Interviewer: The target is a GGDEF domain-containing protein from Sulfolobaceae.

Target sequence: MDGIKAGLLKLKEITQDVKVFRFEDQYTLVGIAKVGCRDKSKIVDAVLDEVYKHGDEFNLTILLLTRDSFEKIKDSLGEDITERVLAGSEEVL

Starting nanobody, numbered sequentially: QVQLQESGGGLVQAGGSLRLSCTVSGRLSKTSAVGWFRQAAGKGREFVAAMIWSIEETYHTDSVKGRFTISKDSAKNTMYLQMNSLKPEDTAVYYCAHSSFPNFQGRAERYDNWGQGTQVTVSS

A model of the two together, with the target as the first chain:
Amino acid sequence: MDGIKAGLLKLKEITQDVKVFRFEDQYTLVGIAKVGCRDKSKIVDAVLDEVYKHGDEFNLTILLLTRDSFEKIKDSLGEDITERVLAGSEEVL
Amino acid sequence: QVQLQESGGGLVQAGGSLRLSCTVSGRLSKTSAVGWFRQAAGKGREFVAAMIWSIEETYHTDSVKGRFTISKDSAKNTMYLQMNSLKPEDTAVYYCAHSSFPNFQGRAERYDNWGQGTQVTVSS
């Protein structure tokens, strides 16, 4: 919750187009970026580090996708909770 | 159940190349990833590279970026790891693995199905 929001905001430092989805107890953070990002693993590590600063444990997946790839799978990621997460730190619970 | 079979390992000199294959059978979801991990002697399994099967988005660990390329032949249900500019520190057993909800942060416990592994040995 606070950790998910922190992770999402950290991802926004890399790309403005970010989303978070929930399917059951699985959370998926998505950054929609241009192709050829050489820093994918560093970005994932930085986002995880930010999440862990808040002490939260989640079933968490972090994806860096092109727009085309995101559109192909977005309906399989569950509920888009991005606005709820950004609006309030506890609303996700 | 997803099943995975690796092949293509062997002995190669430093600077050389190998291509590993992973044949995938069973039903995959749109979120499924198939990827490569490696395990050097006395170490845990280290993430190497993976793709989301349906959309072919790929992820590589930093240590292999630029040297290893992951790809798929959809007609053959086979994933490849092209390994170039091999170094002795690439010596390991390489495993193909599947996850229904992928994690590209090197978390082997997020992968549910594993092949038997194929040995890659890089001599100096």

Designer: All structures and binding outcomes here are computer predictions, not measurements.

Interviewer: The first design combines Thr31Asn and Glu57Thr. The nanobody's Thr31 touches target Ser76, while its Glu57 salt-bridges target Lys40, packs against Leu65 and Ser69, and hydrogen-bonds to Thr66 and Ser69. What happens?

Designer: The calculation disfavors it, and no reliable binding pose emerges. Losing the charge pair may matter, but either mutation could be responsible. The starting sequence remains the template.

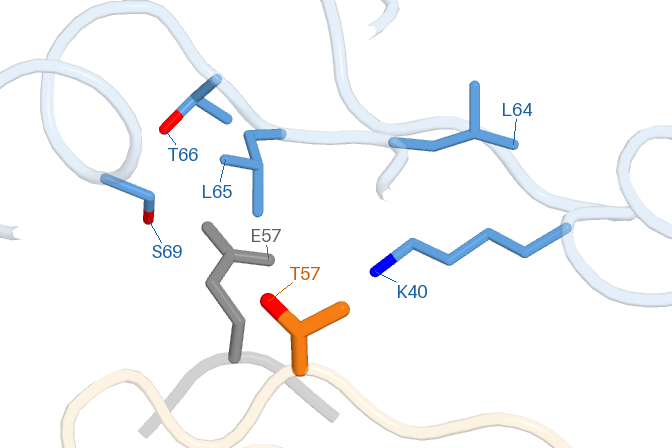
Glu57Thr near target Lys40, Leu65 and Ser69, with the old side chain gray, the new one orange and target residues blue. Throughout, dashed lines are the polar contacts of just the one model drawn; the description keeps to bonds found in a majority of the models.

Interviewer: What about Phe104Leu with Arg110Lys, both in CDR3? Phe104 rests on target Leu63, and Arg110 hydrogen-bonds to target Gln26, Thr61 and the Leu60 backbone.

Designer: This pair is favored and becomes the template. Leu104 keeps Leu63 and adds a backbone hydrogen bond to Thr61, while Lys110 lies against target Asn59. The pose shifts, bringing nanobody Tyr59 to target Val44 and Asp45. That seating may explain the gain, though neither mutation can be credited alone.

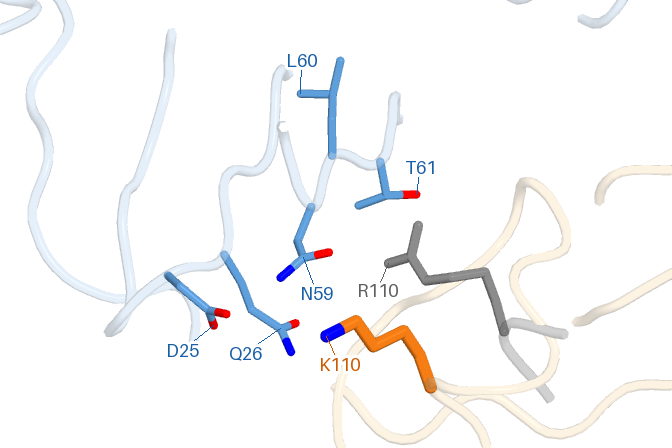
Arg110Lys with target Gln26, Asn59, Leu60 and Thr61.

Interviewer: Next come Tyr59Gln and Leu104His. Tyr59 packs against target Ser41 and Val44 and hydrogen-bonds to Asp45; Leu104 has those Thr61 and Leu63 contacts.

Designer: They are strongly disfavored. The pose moves, leaving Gln59 on target Lys40 and His104 on Val44. Plausibly these more polar side chains suit the hydrophobic surfaces poorly.

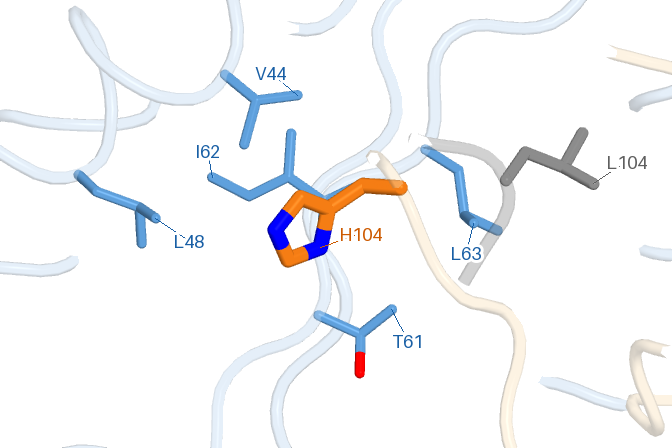
Leu104His with target Val44, Thr61 and Leu63, the old binder overlaid on the new pose.

Interviewer: And Phe101Arg, where the ring lies against target Gln26?

Designer: The calculation favors it, so it joins the template. Arg101 packs against target Phe23 and Gln26 and hydrogen-bonds to Gln26 and the backbones of Ser76 and Leu77. Nanobody Asn103 also gains a bond to Gln26. Arginine probably works because its long stem packs while its tip donates hydrogen bonds.

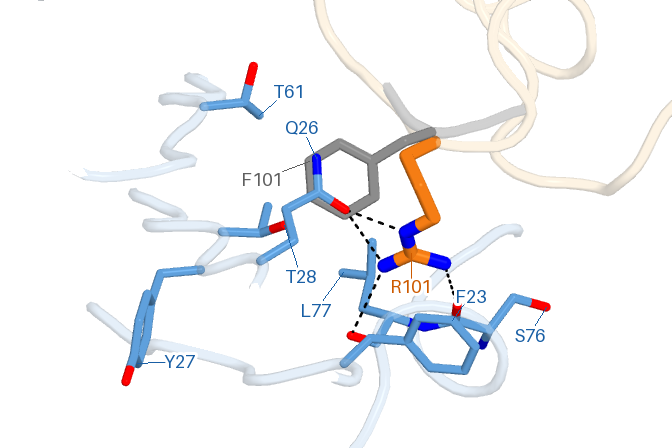
Phe101Arg among target Phe23, Gln26, Ser76 and Leu77.

Interviewer: Gln105 packs against target Val44, Leu48 and Ile62 and hydrogen-bonds to the Ile62 backbone. How does Gln105Leu fare?

Designer: It is disfavored. Leucine touches only target Leu48 and Thr61. The patch is greasy, but the backbone along its strand seems to need a polar partner, which leucine cannot supply.

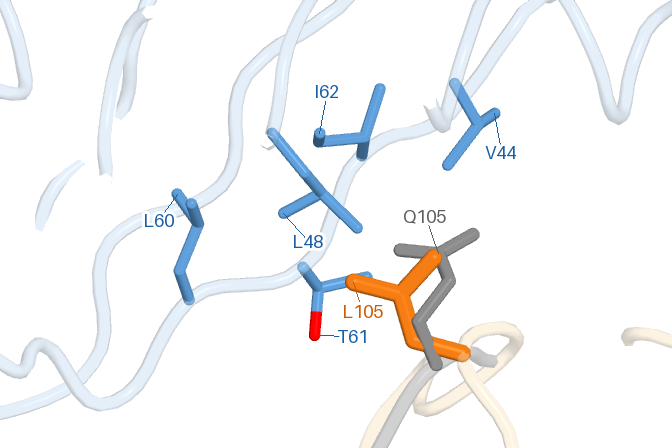
Gln105Leu beside target Val44, Leu48, Thr61 and Ile62.

Interviewer: Ser54, in CDR2, only grazes target Ile73. What does Ser54Gly do?

Designer: The calculation disfavors it heavily. Gly54 has no stable contact, and so small a loss doesn't explain the result. Glycine may make the loop too flexible.

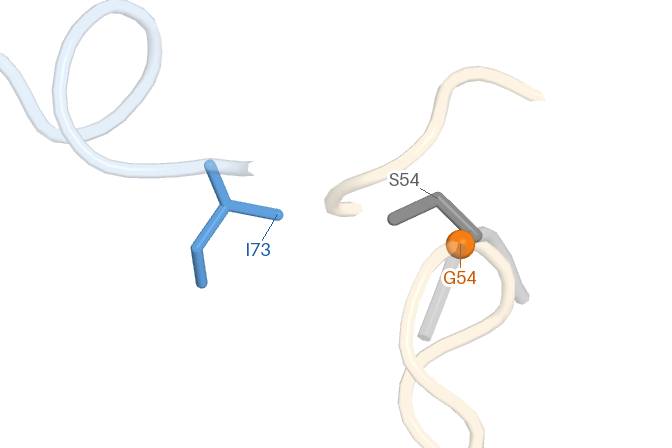
Ser54Gly near target Ile73.

Interviewer: Suppose Gln105Val replaces the glutamine that meets target Val44, Leu48 and Ile62?

Designer: That comes out disfavored. Valine packs against target Leu48, Thr61 and Ile62, but loses Val44 and the hydrogen bond. With leucine's result, this suggests glutamine's reach and amide both count.

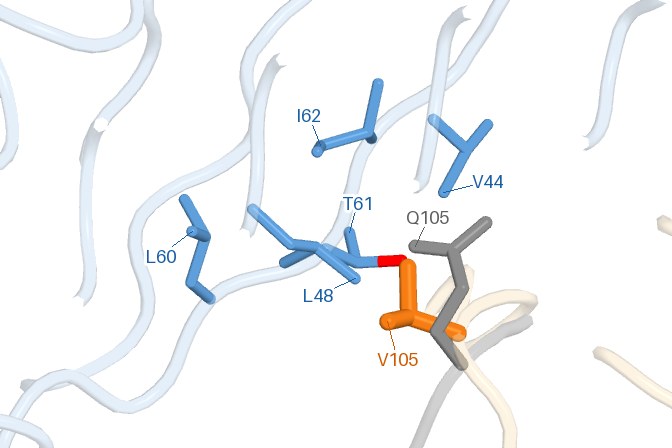
Gln105Val with target Val44, Leu48, Thr61 and Ile62.

Interviewer: Now Glu57Arg with Tyr59Glu. Glu57 pairs with target Lys40 and touches Leu65; Tyr59 contacts target Val44 and Asp45.

Designer: This design is disfavored by a wide margin. Arg57 keeps Leu65 and bonds to the target's Leu64 backbone, but puts positive charge beside Lys40, which Glu59 merely brushes. Nanobody residues 102 to 104 lose hydrogen bonds too. Repulsion and the missing ring could both contribute.

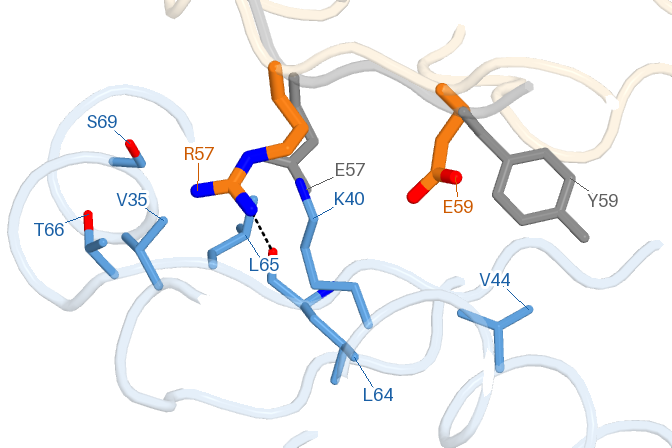
Glu57Arg and Tyr59Glu near target Lys40, Val44, Leu64 and Leu65.

Interviewer: What about Tyr59Leu alone, replacing the residue that packs on target Val44 and hydrogen-bonds to Asp45?

Designer: The calculation goes against it, disfavoring the swap. Leu59 settles on target Lys40 and Ser41 instead. Hydrophobicity alone appears insufficient, since tyrosine offers both a ring and a distant hydroxyl.

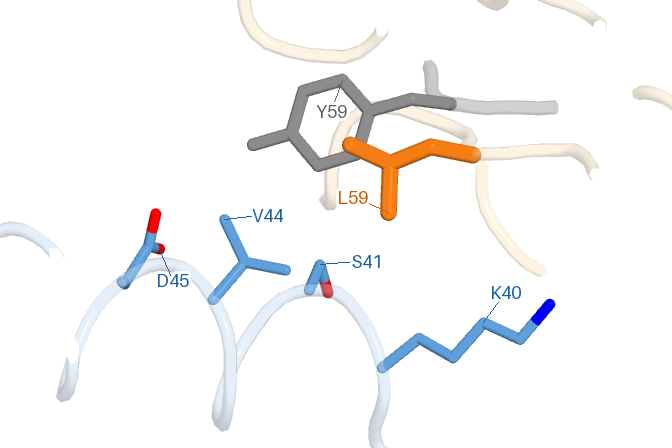
Tyr59Leu with target Lys40, Ser41, Val44 and Asp45.

Interviewer: Take Ile55Lys with Pro102Leu. Ile55 sits against target Ser69, Lys72 and Ile73, and the Pro102 backbone hydrogen-bonds to target Thr61.

Designer: They are sharply disfavored, with no dependable pose. Lysine could be repelled by Lys72, and removing proline could loosen CDR3, but the effects can't be separated.

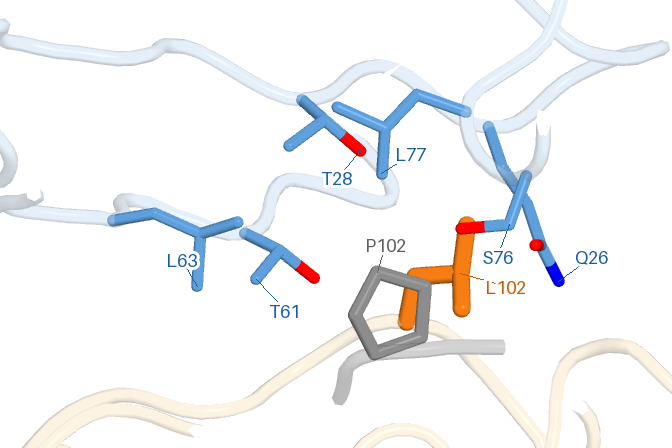
Pro102Leu near target Gln26, Thr61 and Leu63.

Interviewer: Asn103 hydrogen-bonds to target Gln26. How about Asn103Asp?

Designer: The template is favored over it. Asp103 makes only glancing contact with target Thr61, and the nanobody's bonds from Leu104 to Thr61 and from Tyr59 to Asp45 disappear. Aspartate lacks asparagine's hydrogen-bond donor, which may be what Gln26 needs.

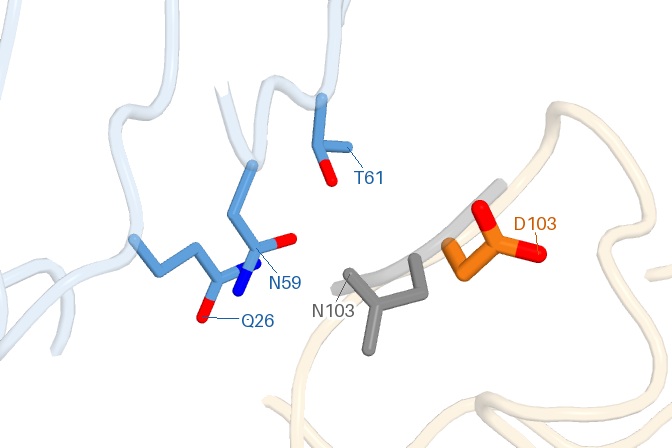
Asn103Asp with target Gln26, Asn59 and Thr61.

Interviewer: Consider Pro102Asp with Gln105Met. Pro102 bonds through its backbone to target Thr61, while Gln105 packs on target Val44, Leu48 and Ile62 and bonds to the Ile62 backbone.

Designer: The calculation strongly disfavors the pair and finds no trustworthy pose. Both residues help hold the same target strand, so changing them together may undo that grip.

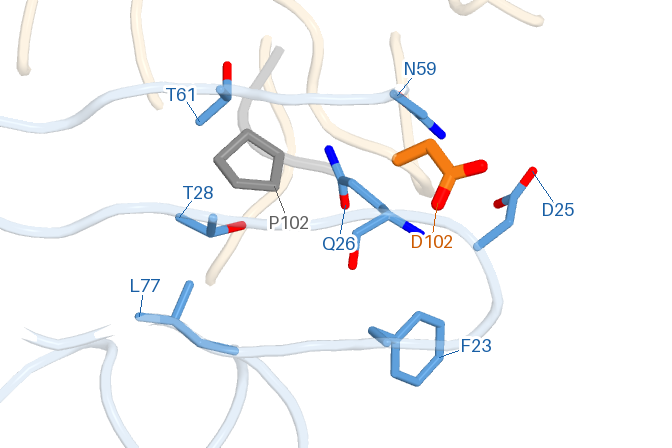
Pro102Asp near target Gln26 and Thr61, the variant overlaid on the earlier design's pose.

Interviewer: Nanobody Arg107 forms a salt bridge with the target's own Glu57. What follows from Arg107Lys?

Designer: It is favored by the calculation and enters the template. Lys107 has no persistent target contact, nanobody Leu104 loses its bond to Thr61, and nanobody Lys65 gains packing on target Ser41. These contacts don't explain the improvement, though the salt bridge looks dispensable.

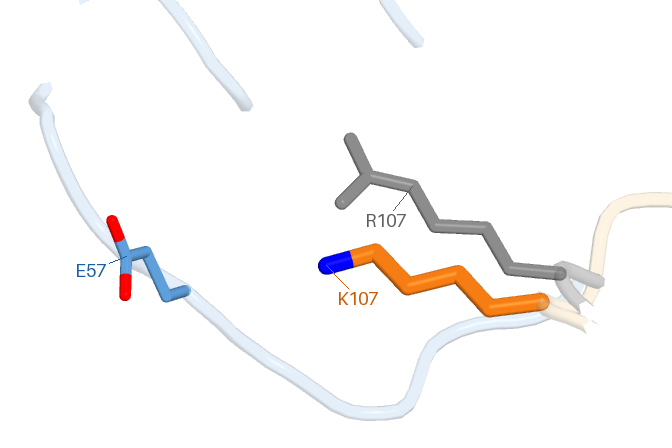
Arg107Lys and target Glu57.

Interviewer: Ile55 now nestles among target Leu65, Ser69, Lys72 and Ile73. And Ile55Gly?

Designer: That is heavily disfavored. Gly55 holds no lasting contact, and nanobody Glu57 stops packing against target Lys40. Removing the side chain probably leaves a hydrophobic patch uncovered.

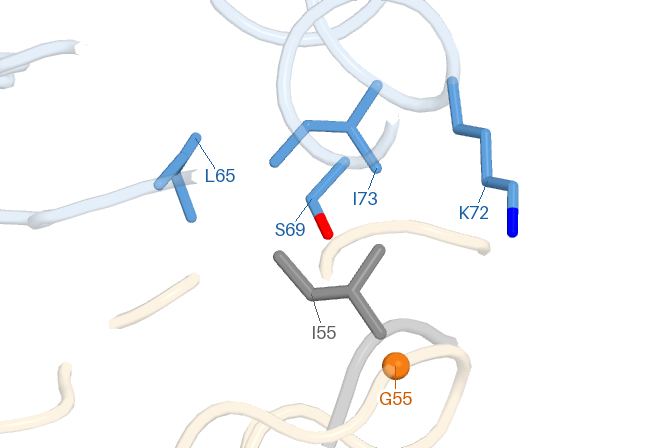
Ile55Gly with target Leu65, Ser69, Lys72 and Ile73.

Interviewer: What of Tyr59Asp with Leu104Tyr? Tyr59 packs against target Val44 and Asp45, hydrogen-bonding to the latter, and Leu104 rests on target Leu63.

Designer: The calculation disfavors them greatly. The pose shifts, with Asp59 hardly reaching target Lys40 and Tyr104 moving to Val44. Aspartate is short and shares Asp45's charge, and tyrosine may be too bulky at 104, but neither is isolated here.

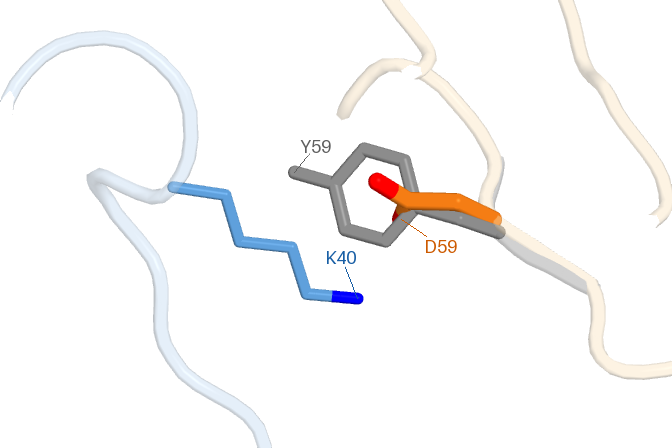
Tyr59Asp near target Lys40, the old binder overlaid on the new pose.

Interviewer: Then Arg101Tyr. Arg101 packs against target Phe23 and Gln26 and hydrogen-bonds to Gln26, Ser76 and Leu77.

Designer: Tyrosine is disfavored. It keeps the packing but none of those hydrogen bonds. Both tyrosine and phenylalanine trail arginine here, suggesting that its polar tip supplies the advantage.

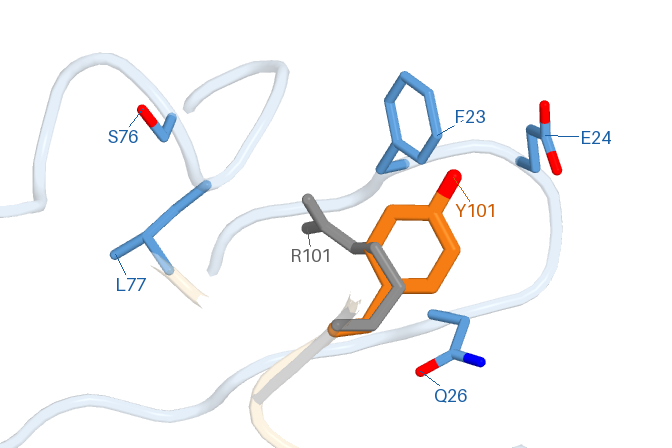
Arg101Tyr among target Phe23, Gln26, Ser76 and Leu77.

Interviewer: Which design is best overall?

Designer: The template carrying Phe101Arg, Phe104Leu, Arg107Lys and Arg110Lys, all in CDR3. The calculation favors it greatly over the start and models its interface confidently.

Its sequence: QVQLQESGGGLVQAGGSLRLSCTVSGRLSKTSAVGWFRQAAGKGREFVAAMIWSIEETYHTDSVKGRFTISKDSAKNTMYLQMNSLKPEDTAVYYCAHSSRPNLQGKAEKYDNWGQGTQVTVSS

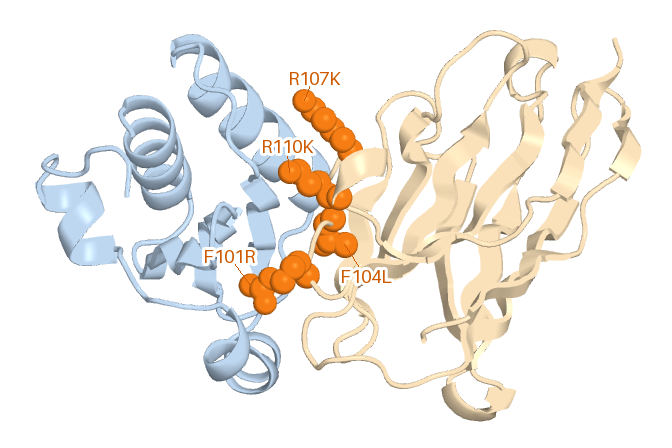
The final complex, with the target pale blue, the nanobody pale orange and the changed side chains as orange spheres.

Interviewer: So what does this target want from a binder?

Designer: The predictions favor hydrophobic packing combined with well-placed hydrogen bonds. In CDR2, that means hydrophobic Ile55 against target Leu65 and Ile73, acidic Glu57 facing target Lys40, and Tyr59 spanning target Val44 and Asp45. In CDR3, they favor Arg101 reaching the target backbone at Ser76 and Leu77, and the amides of Asn103 and Gln105 bonding to target Gln26 and the Ile62 backbone. Lysine is preferred at 107, for unclear reasons. Pro102 at target Thr61, Leu104 on target Leu63 and Lys110 belong to the best design too, though like Glu57 they are tested only in pairs.

The predictions argue against glycine at 54 or 55, replacing Tyr59, aromatic rings at 101, aspartate at 103 and purely hydrophobic side chains at 105. More tentatively, they discourage positive charge beside the target's Lys40 or Lys72.